Student: How does an antibody grip a surface where lysines and glutamates lie among aromatic rings? That is the problem posed by this site on the PrpR N-terminal domain-containing protein of Clostridioides difficile.

The target sequence is: MKEILVIAPTKGTYEKSIHIVKKNKYTNIDVVFGNLKEGIPLAEKSINHGTRIIISRGGTYNMLKATYNIPIVEIKVDAYDIIKSYKEVKKFQRTIWNNWI

The starting antibody Fv, numbered sequentially along each chain, is: VH: DVQLQESGPSLVKPSQTLSLTCSVTGDSFRIGGWSWIRKFPGNRLEYMGYVFLSGETNYNPSLKSRISITRDTSKNQYYLDLNSVTTEDTATYYCANTPLEYWGQGTLVTVSA VL: DIVLTQSPATLSVTPGNSVSLSCRASQSVDDYLHWYQQKSHESPRLLIKYADDLESGIPSRFRGRGRGTRFRLSINSVETEDFGMYFCQQSLSEISTFGGGTKLEIK

Computed backbone of the complex, before any changes:
Amino acid sequence: MKEILVIAPTKGTYEKSIHIVKKNKYTNIDVVFGNLKEGIPLAEKSINHGTRIIISRGGTYNMLKATYNIPIVEIKVDAYDIIKSYKEVKKFQRTIWNNWI
Amino acid sequence: DVQLQESGPSLVKPSQTLSLTCSVTGDSFRIGGWSWIRKFPGNRLEYMGYVFLSGETNYNPSLKSRISITRDTSKNQYYLDLNSVTTEDTATYYCANTPLEYWGQGTLVTVSA
Amino acid sequence: DIVLTQSPATLSVTPGNSVSLSCRASQSVDDYLHWYQQKSHESPRLLIKYADDLESGIPSRFRGRGRGTRFRLSINSVETEDFGMYFCQQSLSEISTFGGGTKLEIK
């Protein structure tokens, strides 16, 4: 249902990602906990249910980027990078939309 | 609009296992982790541990040999087991989501012979 | 473990006056510090997240400040419903810790 999914690999990143998404009132982002083992199943399930873009971090990001063709965006430092990543997501959304035409 | 409710015995004898259930109702779709917290007489709060939907757990080191937190996602229930209790485990026990935004009402558990 | 020390232990105030509560961490928790209110016979209520972010539905007379090891909760013009316990909590550690609390009571 939500177009964008954050897969957070640690409790701290998970909790702060929820905080950032709520504080910035991003209504099109879901946040789930998923370490390396759970990242692939979570991504697969979410893509089948309408997710178009995934934001993740570290080894989970690398694994997802190597596995899927949809945009995978990295949180490099901490959950505040979601704000920067959302701007990058907007670029990907425009590219996807333009390719439909 | 998530509600959490603790349930279980209010009295447990020393050396037995304290077992509590957290039942979650309402729109819990976006909640991915649950915590257990207790409040001792004298208003001291202790974070006991957490479980995520993935099954990943972590426990307070002070309780590590005695605590187990488990889940049944089909029932939307989360469980606390605390083994070998003593009177020092007398407390009000709370469940909450992992960022501690939504709390249950709490249940007082007394450990007494 | 990260120890949180709250002061004072008890704070007596006449309604209408303002107060400030202190929470000190034994080591830096960055902005991973949260404030809760707990009234008698109620569950804790989240007031402030990440040092200074007011939770939705909490009156604007509550204000948080701090970063690192020193944090304060201010209540401007205390109202009668504000009396009770106040706790700080750090979430930098995988296992959180709480402060010992400050009791806010009527003078």
């Amino acid at each position: 249902m939500k177009e964008i999914l954050v897969i957070a690999p640690t409790k701290g990143t998970y909790e702060k990602s929820i905080h950032i998404v709520k504080k910035n009132k991003y209504t099109n982002i879901d946040v789930v906990f998923g370490n390396l083992k759970e990242g692939i199943p979570l991504a697969e399930k979410s893509i089948n249910h309408g997710t178009r873009i995934i934001i993740s971090r570290g080894g989970t990001y690398n694994m997802l980027k190597a596995t899927y063709n949809i945009p995978i965006v990295e949180i490099k430092v901490d959950a505040y990078d979601i704000i920067k990543s959302y701007k990058e997501v907007k670029k990907f959304q425009r590219t996807i939309w333009n390719n439909w035409i | 609009d998530v509600q959490l409710q603790e349930s279980g015995p209010s009295l447990v004898k020393p050396s037995q296992t304290l077992s509590l259930t957290c039942s979650v109702t309402g729109d819990s779709f976006r909640i991915g982790g649950w915590s257990w917290i207790r409040k001792f007489p004298g208003n001291r709060l202790e974070y006991m541990g957490y479980v995520f939907l993935s099954g990943e757990t972590n426990y307070n080191p002070s309780l590590k040999s005695r605590i187990s937190i488990t889940r049944d996602t089909s029932k939307n229930q989360y469980y606390l087991d605390l083994n070998s209790v003593t009177t020092e485990d007398t407390a009000t026990y709370y469940c909450a989501n992992t960022p501690l935004e939504y709390w249950g009402q709490g249940t007082l558990v007394t450990v007494s012979a | 473990d990260i120890v949180l020390t709250q002061s004072p232990a008890t704070l007596s105030v006449t309604p209408g006056n303002s107060v400030s509560l202190s929470c000190r961490a034994s080591q830096s928790v960055d902005d991973y510090l949260h404030w809760y209110q707990q009234k008698s016979h109620e569950s804790p209520r989240l007031l402030i997240k990440y040092a200074d972010d007011l939770e939705s539905g909490i009156p604007s007379r509550f204000r948080g400040r701090g970063r690192g090891t020193r944090f304060r909760l201010s209540i401007n013009s205390v109202e009668t419903e504000d009396f009770g316990m106040y706790f700080c909590q750090q979430s930098l550690s995988e296992i959180s810790t709480f402060g010992g609390g400050t009791k806010l009571e009527i003078k």

Tutor: It has to accommodate charges while covering greasy surfaces. All structures and binding outcomes here are computed predictions, not measurements.

Student: Would heavy-chain G33Y+F52L with light-chain S91A improve predicted binding? Heavy-chain G33 grazes target Y14, heavy-chain F52 rests against target K11, Y14 and F33, and light-chain S91 brushes target E15.

Tutor: Probably not; it looks worse. The mutant cannot be placed reliably, so its contacts explain nothing.

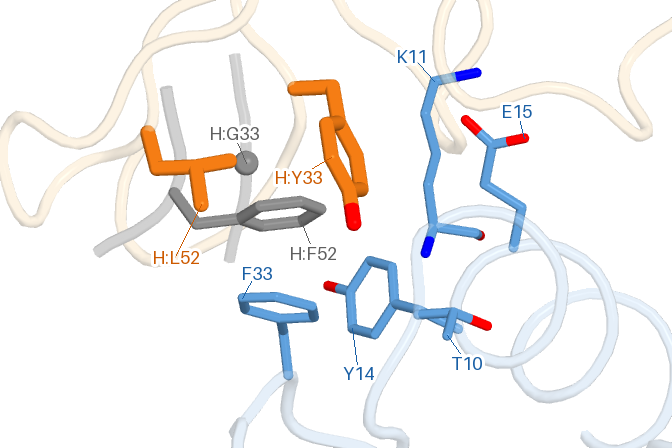
Heavy-chain G33Y+F52L near target K11, Y14 and F33, with old side chains gray, new ones orange and target residues blue. The close-ups each come from a single predicted structure, whose polar contacts are dashed; only those that persist from model to model count as bonds in the text.

Student: Is heavy-chain Y50R+F52R+S54K+P99L predicted to bind less well? The old residues touch, respectively, target K11, the K11/Y14/F33 patch, E38 and E15.

Tutor: Yes, far less well by prediction, with no dependable pose. Added positive charge near target K11 may be repelled, but no swap is isolated.

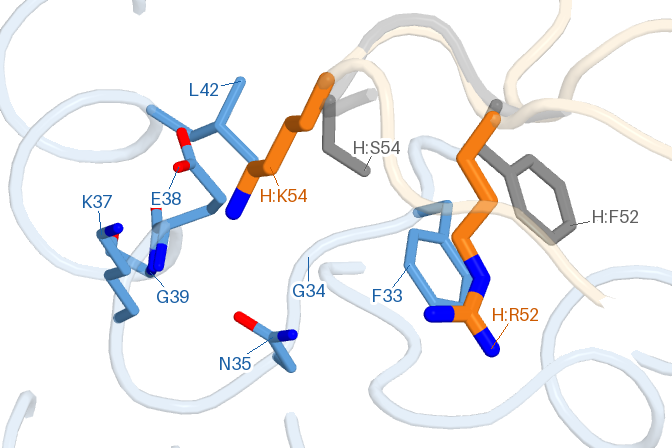
Heavy-chain F52R+S54K laid onto the earlier design's pose, near target F33, K37 and E38.

Student: What does heavy-chain E56T do to computed affinity? The glutamate lies against target F33 and hydrogen-bonds to N35.

Tutor: It raises predicted affinity and becomes the working design. Threonine keeps those contacts and adds a hydrogen bond to target E38, while light-chain D53 gains a salt bridge to target K23. A neutral hydroxyl probably suits E38 better than another acid does.

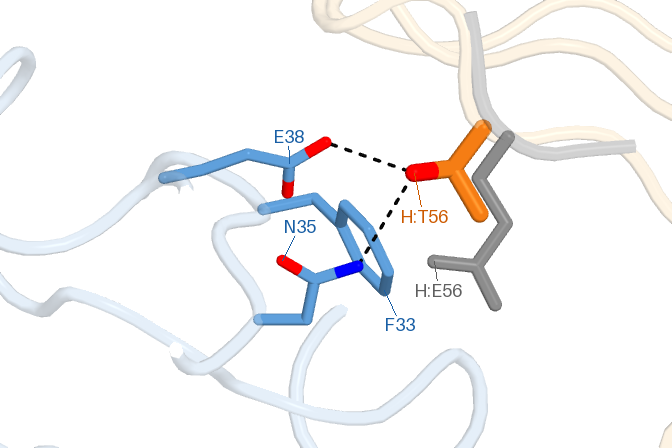
Heavy-chain E56T beside target F33, N35 and E38.

Student: Would heavy-chain F52M help, replacing the ring against target K11, Y14 and F33?

Tutor: Probably not; it looks worse. Methionine reaches Y14 and F33 but loses K11, and heavy-chain E101 loses its salt bridge to target K22. A flexible chain may cover this patch less well than a flat ring.

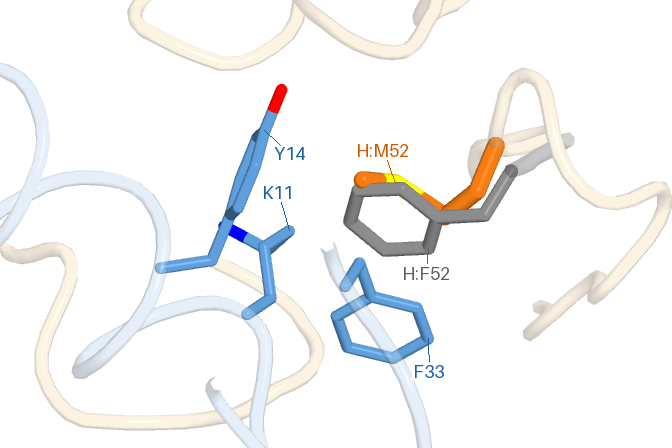
Heavy-chain F52M beside target K11, Y14 and F33.

Student: Is light-chain E94L expected to weaken binding? The glutamate only skims target T10, K11 and G12.

Tutor: Yes, the prediction is far worse, and the placement is uncertain. Such faint contacts don't explain that, though an acid may be favored near the lysine.

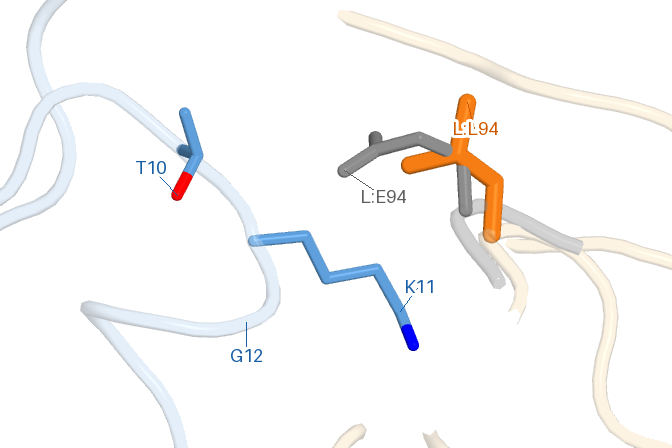
Light-chain E94L near target T10, K11 and G12.

Student: How does heavy-chain F52I affect modelled affinity, at that same K11/Y14/F33 patch on the target?

Tutor: It lowers predicted affinity. Isoleucine retains only F33, and heavy-chain T56 slips off that ring. As with methionine, being hydrophobic seems insufficient without phenylalanine's breadth.

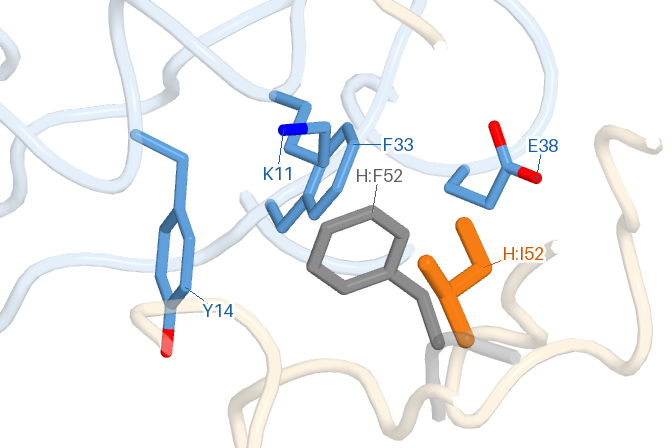
Heavy-chain F52I near target K11, Y14, F33 and E38.

Student: Would light-chain D52S+E55A+E94D+I95P be an improvement? Of these, only E94 makes even faint steady contact, around target K11.

Tutor: Probably not; it looks far worse, and no trustworthy pose emerges. Proline could reshape the loop, and removing acids could weaken attraction to the target's lysines, but these are guesses.

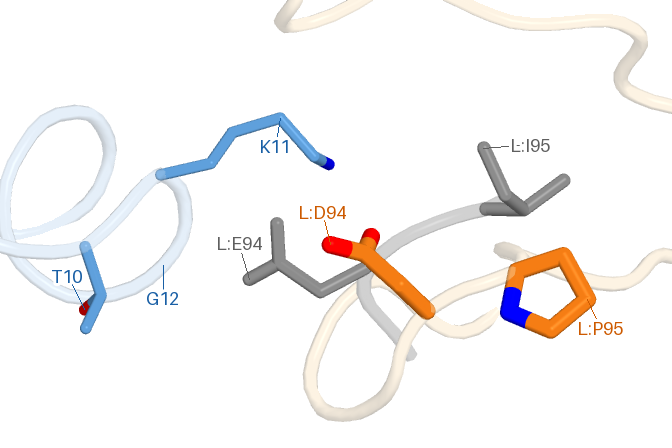
Light-chain E94D+I95P near target T10, K11 and G12.

Student: Is light-chain Y32W predicted to bind less well? The tyrosine leans on target K16.

Tutor: No, about as well by prediction, so tyrosine stays in the working design. Tryptophan keeps K16 and also reaches target G12, but the extra surface apparently buys little.

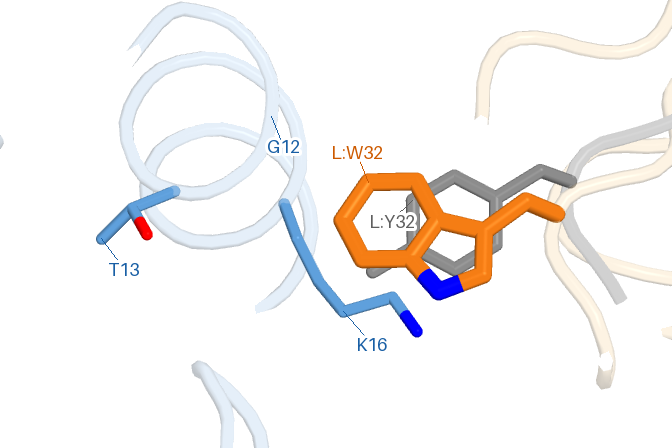
Light-chain Y32W near target G12, T13 and K16.

Student: What does heavy-chain G32Q+N58G+T98V do to computed affinity? G32 hydrogen-bonds through its backbone to target Y14, N58 has no steady partner, and T98 touches target K11 and E15.

Tutor: It raises predicted affinity, and all three swaps carry forward. Glutamine lies against target Y14 and V32 and hydrogen-bonds to the backbone of target V31 and F33. Valine adds contact with Y14, while the new glycine has no steady partner. Light-chain D53 loses its salt bridge, but gripping the strand and covering Y14 may outweigh that.

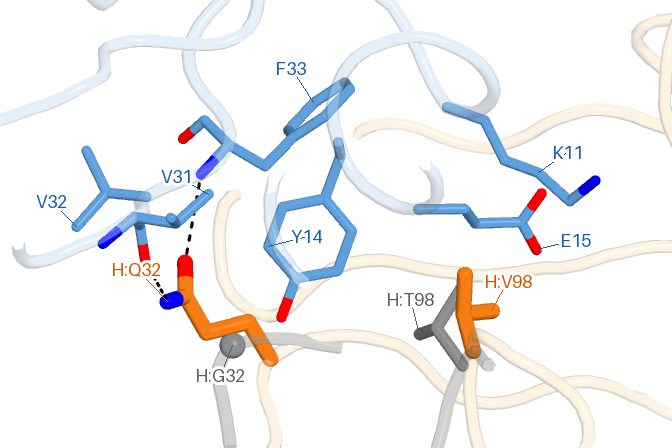
Heavy-chain G32Q+T98V near target Y14, V31, V32 and F33.

Student: Would heavy-chain I31F+Q32G+V98T improve things? I31 has no steady contact, while Q32 and V98 make the contacts you just described.

Tutor: Probably not; it looks worse. Phenylalanine merely grazes target Y14, threonine loses it, and glycine gives up the strand bonds, although the salt bridge to target K23 returns. That supports heavy-chain Q32 and V98 as a pair, without separating them.

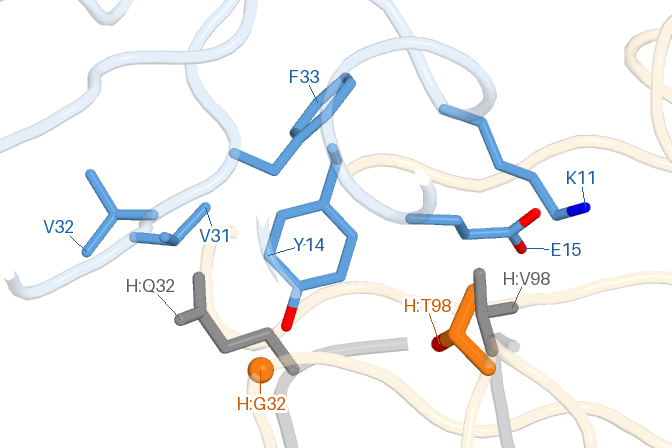
Heavy-chain Q32G+V98T near target Y14, V31, V32 and F33.

Student: Is heavy-chain L53S with light-chain Y32N+E94D+S96D expected to bind less well? Heavy-chain L53 has no steady contact. Light-chain Y32 touches target K16, E94 here bonds through its backbone to target K11, and S96 brushes K11.

Tutor: No, it is predicted to bind better and becomes the working design. Light-chain N32 hydrogen-bonds to target K16, D94 keeps the backbone bond, and D96 forms a salt bridge with target K11, despite sitting near acidic target E15. Heavy-chain S53 makes no steady contact. Polar partners for the lysines plausibly help, though no single swap can take the credit.

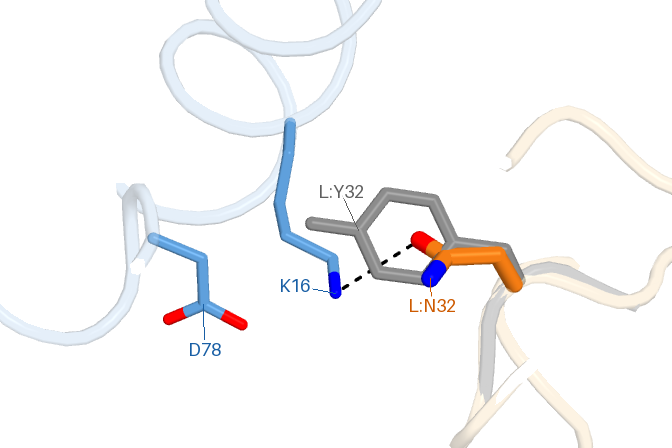
Light-chain Y32N near target K16 and D78.

Student: What happens to modelled affinity with heavy-chain Y50E and light-chain Y50F+D94L? Heavy-chain Y50 lies along target K11, and light-chain D94 bonds to it. Light-chain Y50 touches target K16 and H19 and hydrogen-bonds to K16's backbone.

Tutor: Predicted affinity falls sharply. The glutamate gains a salt bridge to K11, but leucine hardly reaches that lysine. Phenylalanine keeps the packing and, lacking a hydroxyl, loses the backbone bond. The lost bonds may outweigh the new bridge, and leucine at light-chain 94 also fares badly alone.

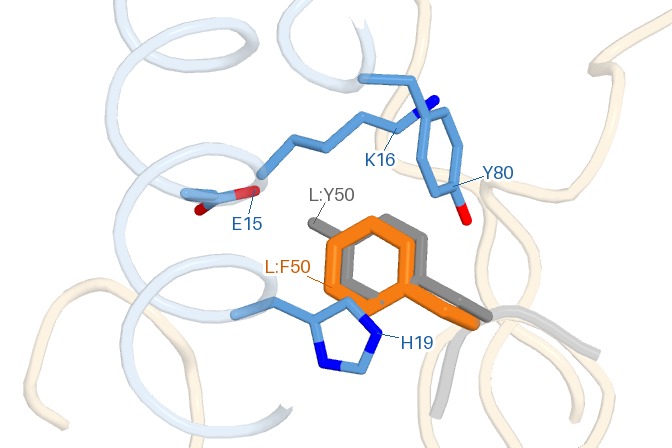
Light-chain Y50F near target E15, K16, H19 and Y80.

Student: Would heavy-chain T56S+V98Y with light-chain N32S+Y50T do better? Heavy-chain T56 contacts target F33, N35 and E38, and heavy-chain V98 touches target K11, Y14 and E15. Both light-chain residues bond to target K16.

Tutor: Probably not; it looks far worse. Heavy-chain S56 loses target N35, and heavy-chain Y98 bonds to target K11 but leaves Y14. Light-chain S32 still bonds to target K16, while light-chain T50 holds only target H19. Heavy-chain Q32 also loses Y14 and its bond to target F33, suggesting that new hydrogen bonds don't repay the disturbed fit.

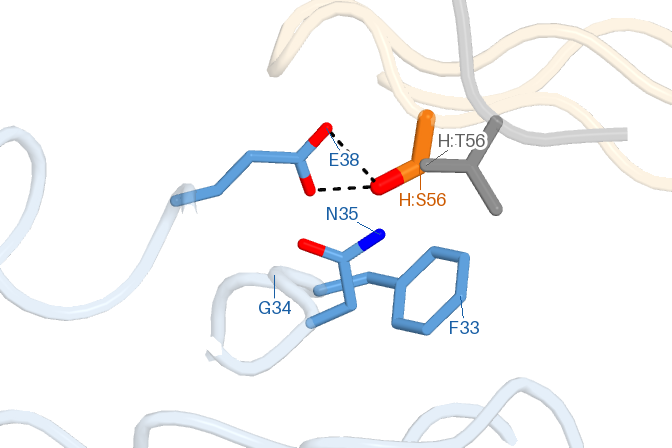
Heavy-chain T56S near target F33, N35 and E38.

Student: Does heavy-chain Q32E weaken predicted binding? The glutamine touches target Y14 and V32 and bonds to the backbone of V31 and F33.

Tutor: Yes, weaker binding is expected. Glutamate only grazes Y14, the strand bonds vanish, and several contacts elsewhere loosen. The shapes are similar, but glutamate's side chain cannot donate a hydrogen bond to a backbone carbonyl, so the amide probably matters.

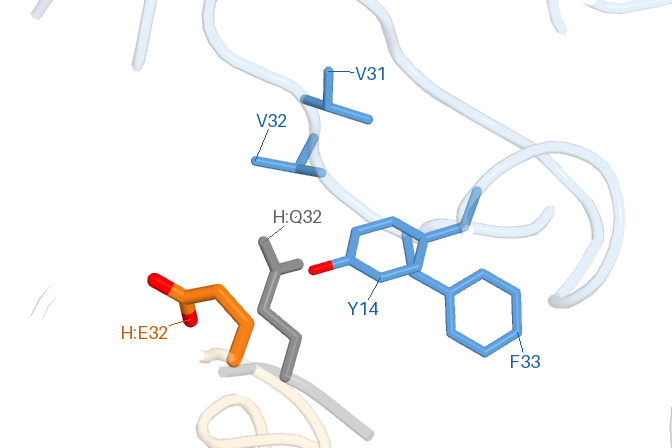
Heavy-chain Q32E near target Y14, V31, V32 and F33.

Student: What does heavy-chain Y50Q+F52L with light-chain D31S do to computed affinity? Heavy-chain Y50 touches target K11, and heavy-chain F52 spans target K11, Y14 and F33. Light-chain D31 forms a salt bridge with target K16 and a hydrogen bond with target Y80.

Tutor: It greatly reduces predicted affinity. Glutamine still touches K11, but leucine keeps only F33. Serine trades the salt bridge for a hydrogen bond and loses Y80. Reduced coverage and lost charge pairing may both contribute.

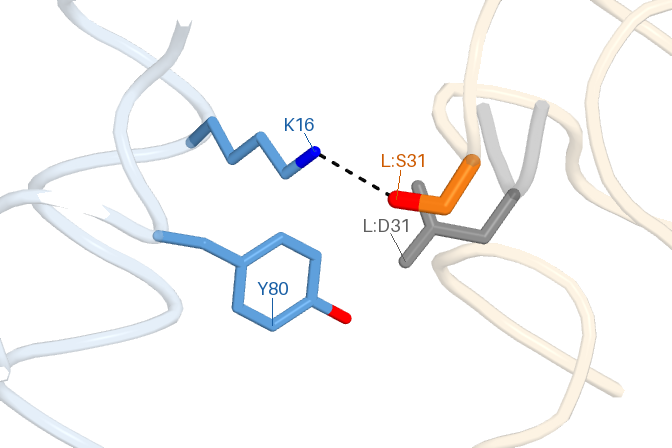
Light-chain D31S beside target K16 and Y80.

Student: Which design comes out best overall?

Tutor: The one carrying heavy-chain G32Q+L53S+E56T+N58G+T98V and light-chain Y32N+E94D+S96D. It is predicted to bind far better than the start, with a confidently modelled interface.

Its sequence is: VH: DVQLQESGPSLVKPSQTLSLTCSVTGDSFRIQGWSWIRKFPGNRLEYMGYVFSSGTTGYNPSLKSRISITRDTSKNQYYLDLNSVTTEDTATYYCANVPLEYWGQGTLVTVSA VL: DIVLTQSPATLSVTPGNSVSLSCRASQSVDDNLHWYQQKSHESPRLLIKYADDLESGIPSRFRGRGRGTRFRLSINSVETEDFGMYFCQQSLSDIDTFGGGTKLEIK

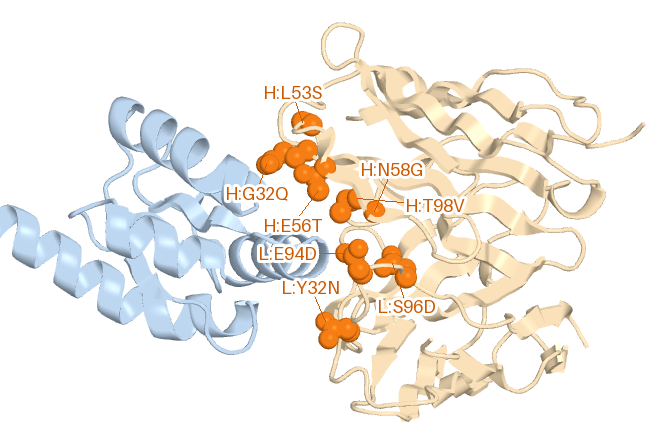
The final complex, with the target pale blue, the binder pale orange and side chains that differ from the start as orange spheres.

Student: So what does this target want from a binder?

Tutor: On the heavy chain, the predictions favor phenylalanine at 52 across target K11, Y14 and F33, glutamine at 32 against the strand backbone, and threonine at 56 beside target N35 and E38. Valine at 98 and tyrosine at 50 seem to suit the surface around K11, though neither is tested alone.

On the light chain, they favor acids at 94 and 96 near target K11, aspartate at 31 and asparagine at 32 for target K16, and tyrosine at 50 across K16 and target H19. That evidence comes mostly from combined swaps.

They disfavor nonaromatic replacements at heavy-chain 52, glutamate at heavy-chain 32 or 56, leucine at light-chain 94 and, more tentatively, added positive charge near target K11.